# Fitting a helical minibinder to a LAGLIDADG homing endonuclease

The surface covered by this binder was a mix of helices, loops and a short stretch of strand, rich in histidine, lysine and arginine. It belonged to a homing endonuclease LAGLIDADG domain-containing protein from Chlorophyta.

Target sequence: MDQYKSFHCINAMQLQAQWIVGFVDGEGCFHIGIHKNQKLALGYQVLPQFTVVQHERDINVLYALKNFFQCGVVRRNHGNLWCYRVRSIHHLHESILPFFEKHKLKTQKNINFLKFRRVIFLMKKGEHLTQQGFERIQKIQSQMNKNKSI

The starting binder, 69 residues long: MSKKEKALKKETKDFIKIASIILKDIEKVLNAPKSKYSTEQKIALILELSQNLKLATEDFIEELEEILK

Here is the predicted structure of the unmutated complex.
């Protein structure tokens, strides 16, 4: 008897690198959150994350991404929408960045990926904890948002 | 090993790894010389690291809840 009732366990979806690149070109988001928090040294917290949102009927794709990257979470986003999310700096740096460095995105999203990567590198060095480094991150973040705000 | 048991082991080991990295960084900040961080700076940095641990814990709890389904 199947120990897990989901179809993705029985018909295990093994994603290939090329498919993941194409899918993330269409459905993926590299996001730099900057949230006000007066308790922190600079008054802001920088929260990078990689996300993919899908309708509940396609939730098996989200679990397949989680299985492929070996990190992140699948959680309900809003209504019938679900999200695969990676927000640990460790997982972003060790799992997400190397994949898209090796398997380059084919759309303008690759430009956003490279900016996202630059922020992750700055944060690994602790630059987000300095005023100058934080301002560099804010500038990068604002340039990423221009591609979405027309 | 059952699917739930396998998932529990994997998710818990990943959480332990992430939490350990954060706790190690907290210890490094605490033990830093005063020439590197003032006491007030240490408090602020440790607070930020603790917020990151809170976020990791929330993700882990959500994973445990999904495994229970």
């Amino acid at each position: 008897m199947d120990q897990y009732k989901s179809f993705h366990c029985i018909n295990a979806m093994q994603l290939q690198a090329q498919w993941i690149v194409g899918f993330v070109d269409g459905e993926g988001c590299f996001h730099i959150g900057i949230h006000k928090n007066q308790k922190l040294a600079l008054g802001y917290q920088v929260l990078p994350q990689f996300t993919v949102v899908q309708h509940e009927r396609d939730i098996n794709v989200l679990y397949a991404l989680k299985n492929f990257f070996q990190c992140g979470v699948v959680r309900r986003n809003h209504g019938n929408l679900w999200c695969y999310r990676v927000r640990s700096i460790h997982h972003l740096h060790e799992s997400i960045l190397p994949f898209f460095e090796k398997h380059k995105l084919k759309t303008q999203k690759n430009i956003n990926f490279l900016k996202f990567r630059r922020v992750i590198f700055l944060m690994k060095k602790g630059e987000h904890l300095t005023q100058q480094g934080f301002e560099r991150i804010q500038k990068i973040q604002s340039q990423m948002n221009k591609n979405k705000s027309i | 090993m059952s699917k739930k048991e396998k998932a529990l082991k994997k998710e818990t080991k990943d959480f332990i790894k992430i939490a350990s990295i954060i706790l190690k960084d907290i210890e490094k900040v605490l033990n830093a010389p005063k020439s590197k961080y003032s006491t007030e700076q240490k408090i602020a940095l440790i607070l930020e690291l603790s917020q990151n641990l809170k976020l990791a814990t929330e993700d882990f709890i959500e994973e445990l809840e999904e495994i229970l389904k």

Binding was never measured; every structure and outcome here was a computed prediction. Each variant was compared with its parent, the best design up to that point, and all mutations were in the binder.

## Along the binder's two helices

The first variant carried Glu11Asp in helix 1. The starting design could not be placed reliably on the target, so Glu11 had no assignable partner. The mutation was predicted to be tolerated but was not kept. Shortening the acid by one carbon left the placement uncertain.

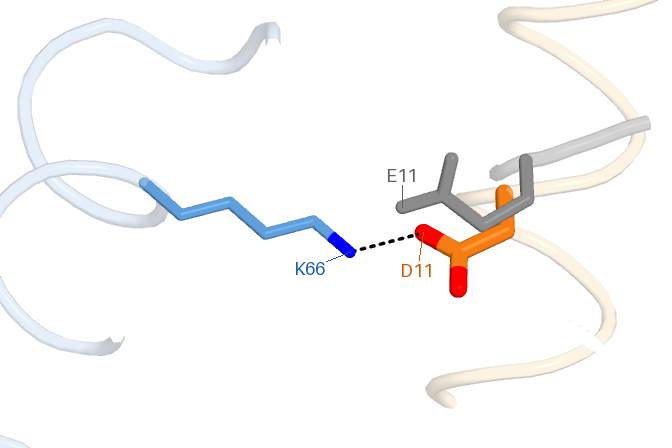
Glu11Asp with target Lys66, showing the old side chain in gray, the new one in orange and target residues in blue. These views use one predicted model apiece and draw its polar contacts as dashes; a bond that most other predictions lack is treated as absent in the text.

Lys17Gln/Leu47Ala/Asp59Ile removed two charges and trimmed a leucine, all without known contacts. It scored below the parent. No dependable binding mode emerged, and the three effects could not be separated.

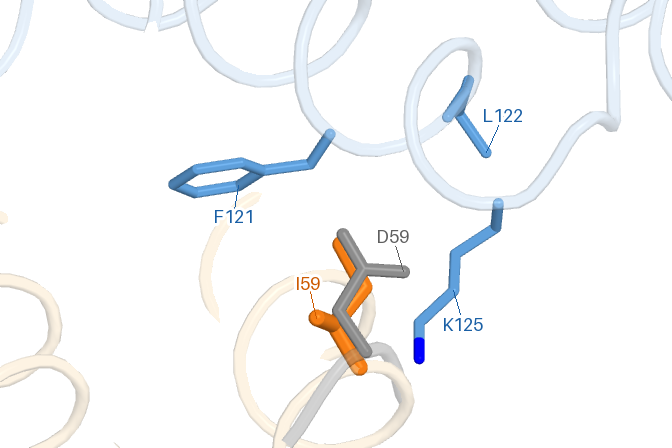
Asp59Ile with target Phe121, Leu122 and Lys125, the old binder laid onto the new pose.

Asp59Arg reversed the charge of a helix 2 acid whose partners were unknown. This was predicted to impair binding. With the complex still unresolved, no contact explained why.

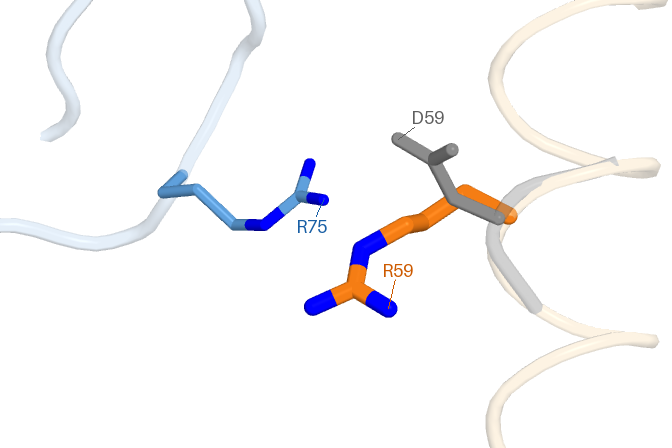
Asp59Arg with target Arg75, the old binder superimposed on the new pose.

Ala7Leu enlarged a helix 1 residue that had no established contact. Predicted binding hardly changed, and the extra hydrophobic surface did not settle the binder onto a site.

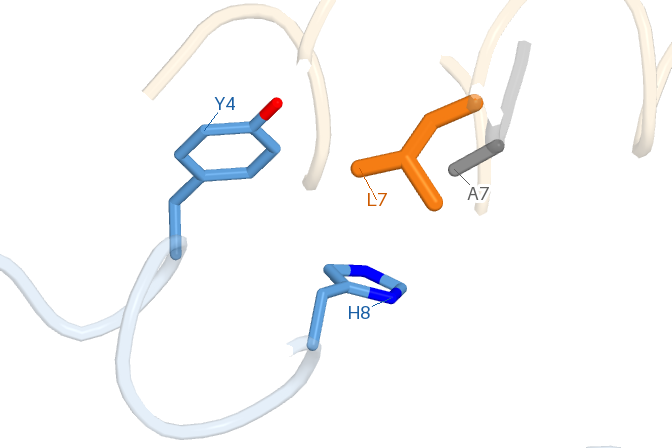
Ala7Leu with target Tyr4 and His8.

Asp14Lys/Glu63Val/Glu66Gln replaced three acids, none with a defined partner. The result was a predicted loss. A more positive binder may have suited this basic surface less well, though there was no reliable complex to check that against.

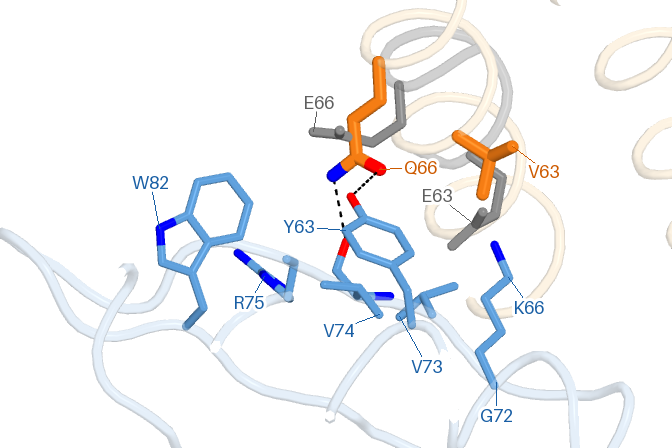
Glu63Val/Glu66Gln with target residues including Lys66, Val73, Arg75 and Trp82.

Lys10Arg/Ile21Val/Leu47Tyr combined two conservative helix 1 swaps with a new ring on helix 2, again at positions with unknown contacts. It was predicted to diminish binding. The docking stayed ambiguous and offered no reason.

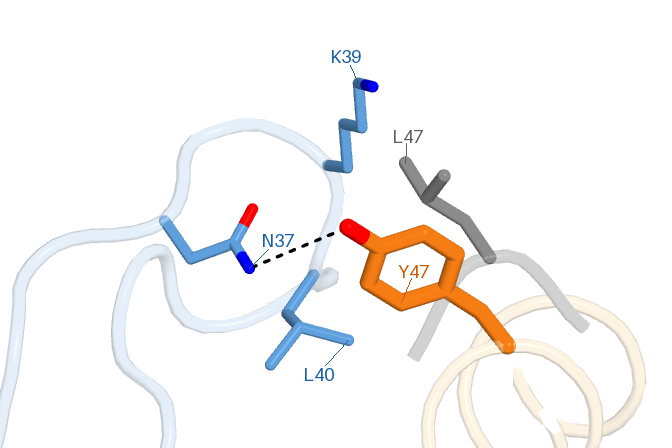
Leu47Tyr with target Asn37, Lys39 and Leu40.

Leu55Phe made a helix 2 leucine, so far without an assigned partner, aromatic. It scored below the parent. The ring may have been too bulky, but the placement was too doubtful to show it.

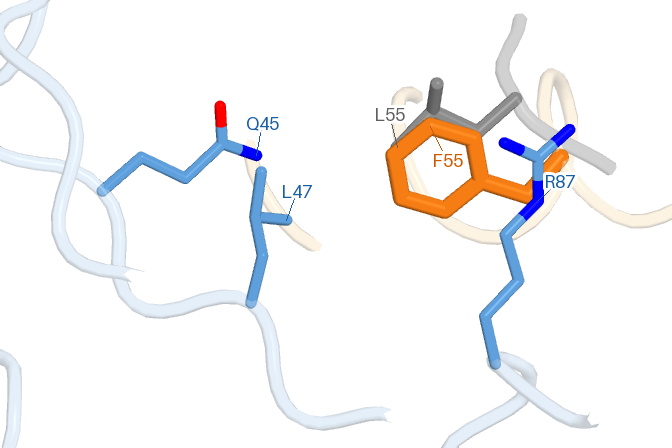
Leu55Phe with target Gln45, Leu47 and Arg87.

Lys3Phe replaced a lysine near the N terminus that had no trustworthy contacts. It scored about level with the parent and likewise found no clear site.

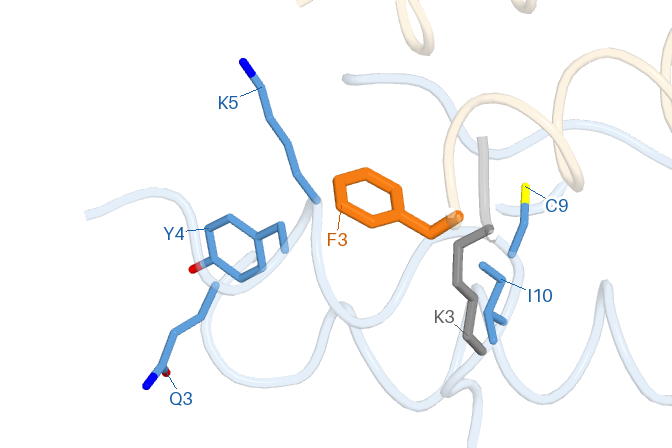
Lys3Phe with target residues including Tyr4, Cys9 and Ile10.

Ile18Asn/Ala44Trp/Leu47Glu made two hydrophobic positions polar and added a large ring; what the old residues touched was unknown. The combination was predicted to be damaging, and the complex remained undefined. Every variant altering Leu47 had lost ground, but none isolated that position. The starting design was still the parent.

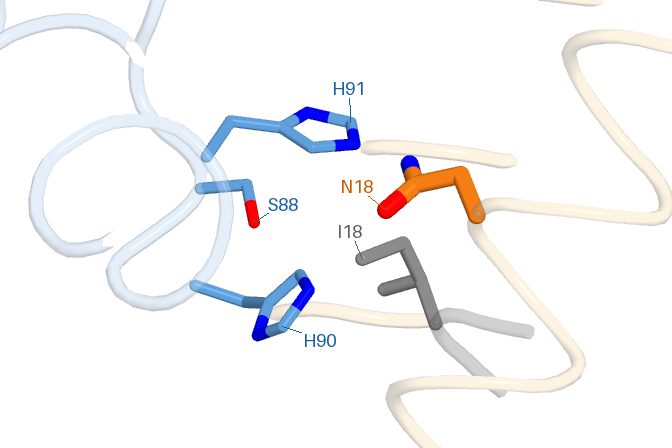
Ile18Asn with target Ser88, His90 and His91.

Asp14Asn/Asn52Asp/Ala56Val took a negative charge off helix 1, put one on helix 2 and enlarged a nearby alanine. None of the old residues had an identifiable partner. The variant brought a large predicted gain and became the parent.

The binder now had a well-defined position. Its Asp52 hydrogen-bonded to target Ser88 and His90 and to the backbone of Ile89 and His90, while resting against Ser88 and Ile89. Binder Val56 lay against target His91, and Asn14 only grazed target Gln70. Target Ile89 and His90 began a helix, where free backbone NH groups typically welcome a carboxylate. Asp52 therefore looked like the anchor, although no variant tested it alone.

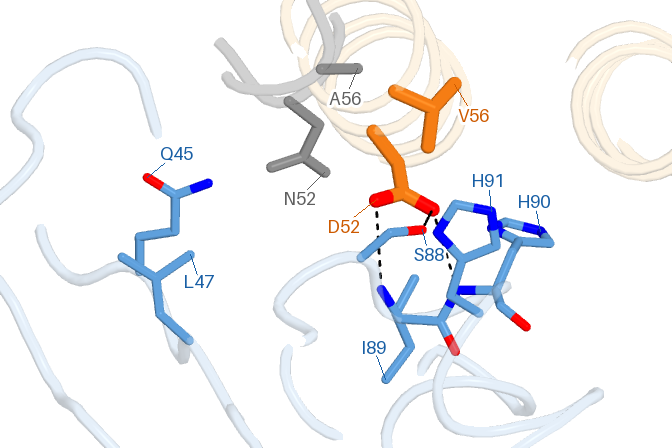
Asn52Asp/Ala56Val with target residues including Ser88, Ile89, His90 and His91.

## The edge near target Lys124 and Gly126

Asp25Lys reversed a helix 1 charge that had hydrogen-bonded to target His90 and formed a salt bridge with target Lys124. It was predicted to impair binding.

The new lysine sat close to the like-charged Lys124, and the binder shifted. Binder Asp52 lost a hydrogen bond to target His90, Ile21 replaced Ile22 against that histidine, and binder Lys10 lost its hydrogen bond to target Asn67. New salt bridges from binder Asp59 and Glu62 to target Arg85 apparently did not compensate. Turning an attraction into a repulsion probably caused the disruption.

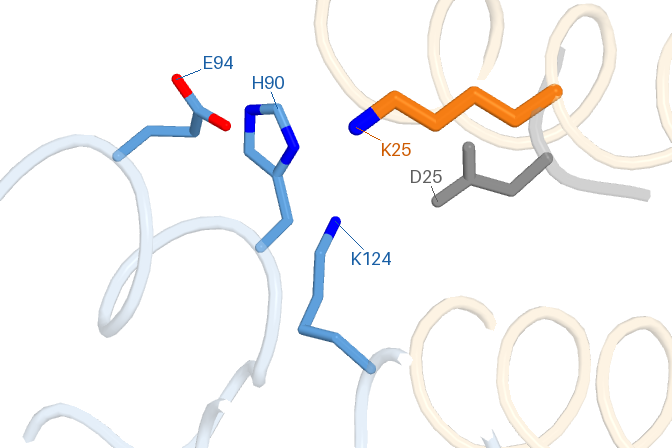
Asp25Lys with target His90, Glu94 and Lys124.

Gln41Phe changed a helix 2 glutamine that had no consistent contact with the target. It was predicted to boost binding strongly and was carried forward.

Phe41 settled against target Gly126, and binder Ile18 gained packing against target Glu94. Glycine has no side chain, so it leaves backbone exposed for a flat ring to cover. The phenylalanine probably extended the interface this way and steadied this end of the helix.

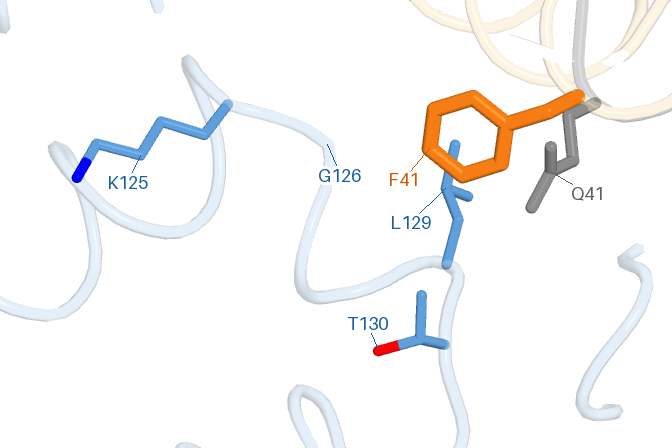
Gln41Phe with target Lys125, Gly126, Leu129 and Thr130.

## The patch around target Arg75 and Arg87

Glu62Val removed a helix 2 glutamate that had lain along target Arg75 and formed a salt bridge with it. The variant scored below the parent.

Val62 made no lasting contact. Binder Glu63 also lost its salt bridge to Arg75, while binder Leu55 and Glu48 lost packing against target Ser88 and His128, respectively. Binder Glu58 gained a salt bridge to target Arg87, and Glu63 met target Lys66. Leaving Arg75 without either acid was the likely cost, since a short, neutral valine could offer neither reach nor charge.

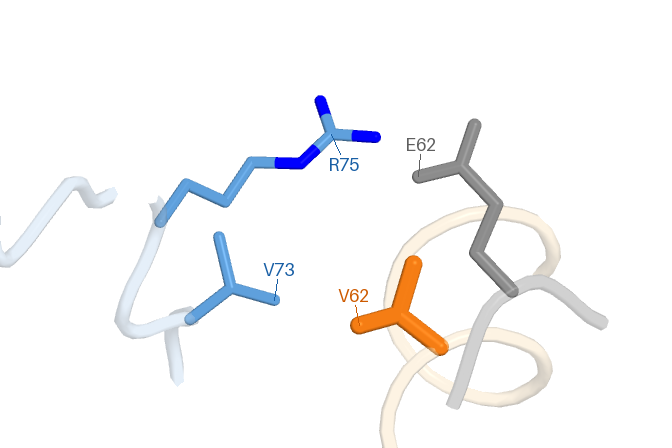
Glu62Val with target Val73 and Arg75.

Leu55Ile moved the branch point of a side chain nestled against target Arg87 and Ser88. It was predicted to be tolerated, with no clear gain, so leucine stayed.

Ile55 touched the same two residues, suggesting that either aliphatic shape could fill the space. As in the previous variant, binder Glu58 paired with target Arg87, binder Glu63 met target Lys66, and binder Glu48 lost its packing against target His128. Those shared shifts therefore seemed unlikely to explain the loss with Glu62Val.

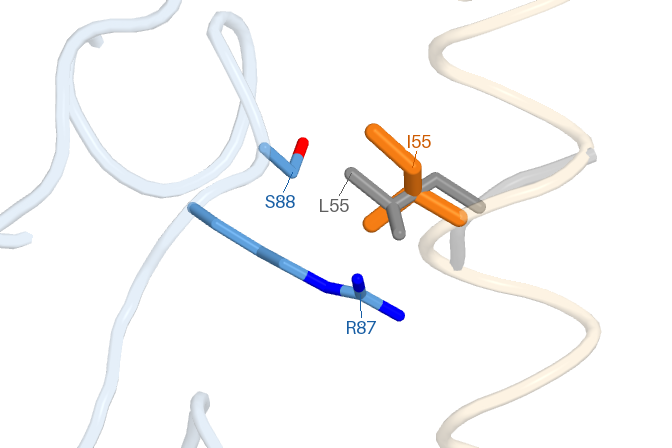
Leu55Ile with target Arg87 and Ser88.

## Around target Ile89 and His90

Ile18Arg put a long, charged side chain in place of a helix 1 isoleucine that had packed against target His90, His91 and Glu94. A large predicted loss followed.

The binder could no longer be placed with confidence. Although Glu94 might have seemed an inviting salt-bridge partner, the position probably needed compact nonpolar packing, with little room for a guanidinium group and its surrounding water.

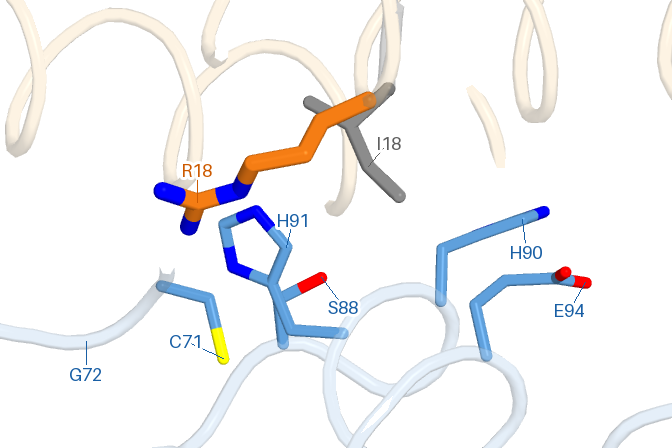
Ile18Arg with target residues including His90, His91 and Glu94, the variant laid onto the parent's pose.

Glu48Phe replaced a helix 2 glutamate that had both touched and hydrogen-bonded to target His128. It was predicted to improve binding and was kept.

Phe48 gave up the hydrogen bond but stayed against His128 and also reached target Ile89 and Met123. Covering those nonpolar side chains with a ring was probably worth more than the polar contact it replaced.

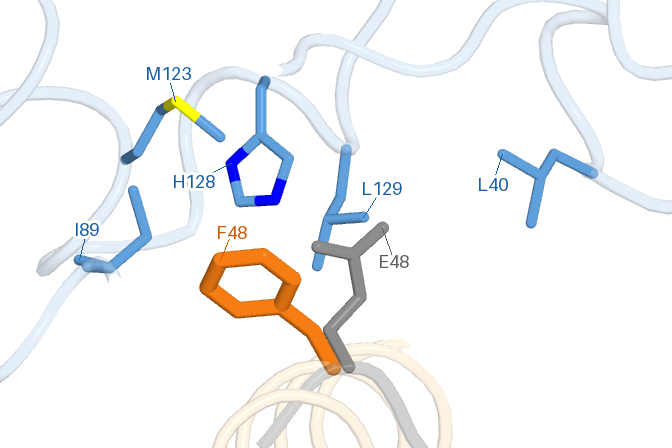
Glu48Phe with target residues including Ile89, Met123 and His128.

## The interface as a whole

The best design carried Asp14Asn/Gln41Phe/Glu48Phe/Asn52Asp/Ala56Val. It scored far above the start and had a confidently predicted interface.

Its sequence: MSKKEKALKKETKNFIKIASIILKDIEKVLNAPKSKYSTEFKIALILFLSQDLKLVTEDFIEELEEILK

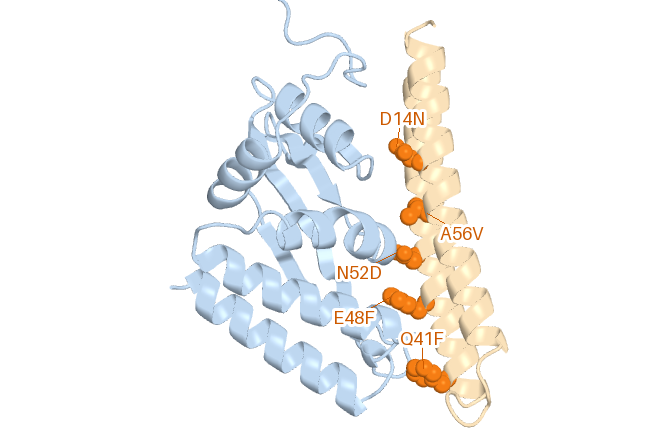
The final complex, with the target in pale blue, the binder in pale orange and side chains differing from the start as orange spheres.

At the center, the predictions favored an aspartate at binder position 52, facing target Ser88 through His90. It arrived together with Val56, against target His91, and Asn14, which hydrogen-bonded to target Gln70 in the final complex. Around it they favored nonpolar packing: isoleucine at 18 on the target's histidine pair, leucine or isoleucine at 55, and phenylalanines at 41 and 48, covering target Gly126 and Thr130 and target Ile89, Met123 and His128, respectively.

At the edges they favored acids opposite the target's bases, especially binder Asp25 facing Lys124 and binder Glu62 facing Arg75. The changes they disfavored were a lysine at 25, a valine in place of the acid at 62 and, above all, an arginine in the packed site at 18.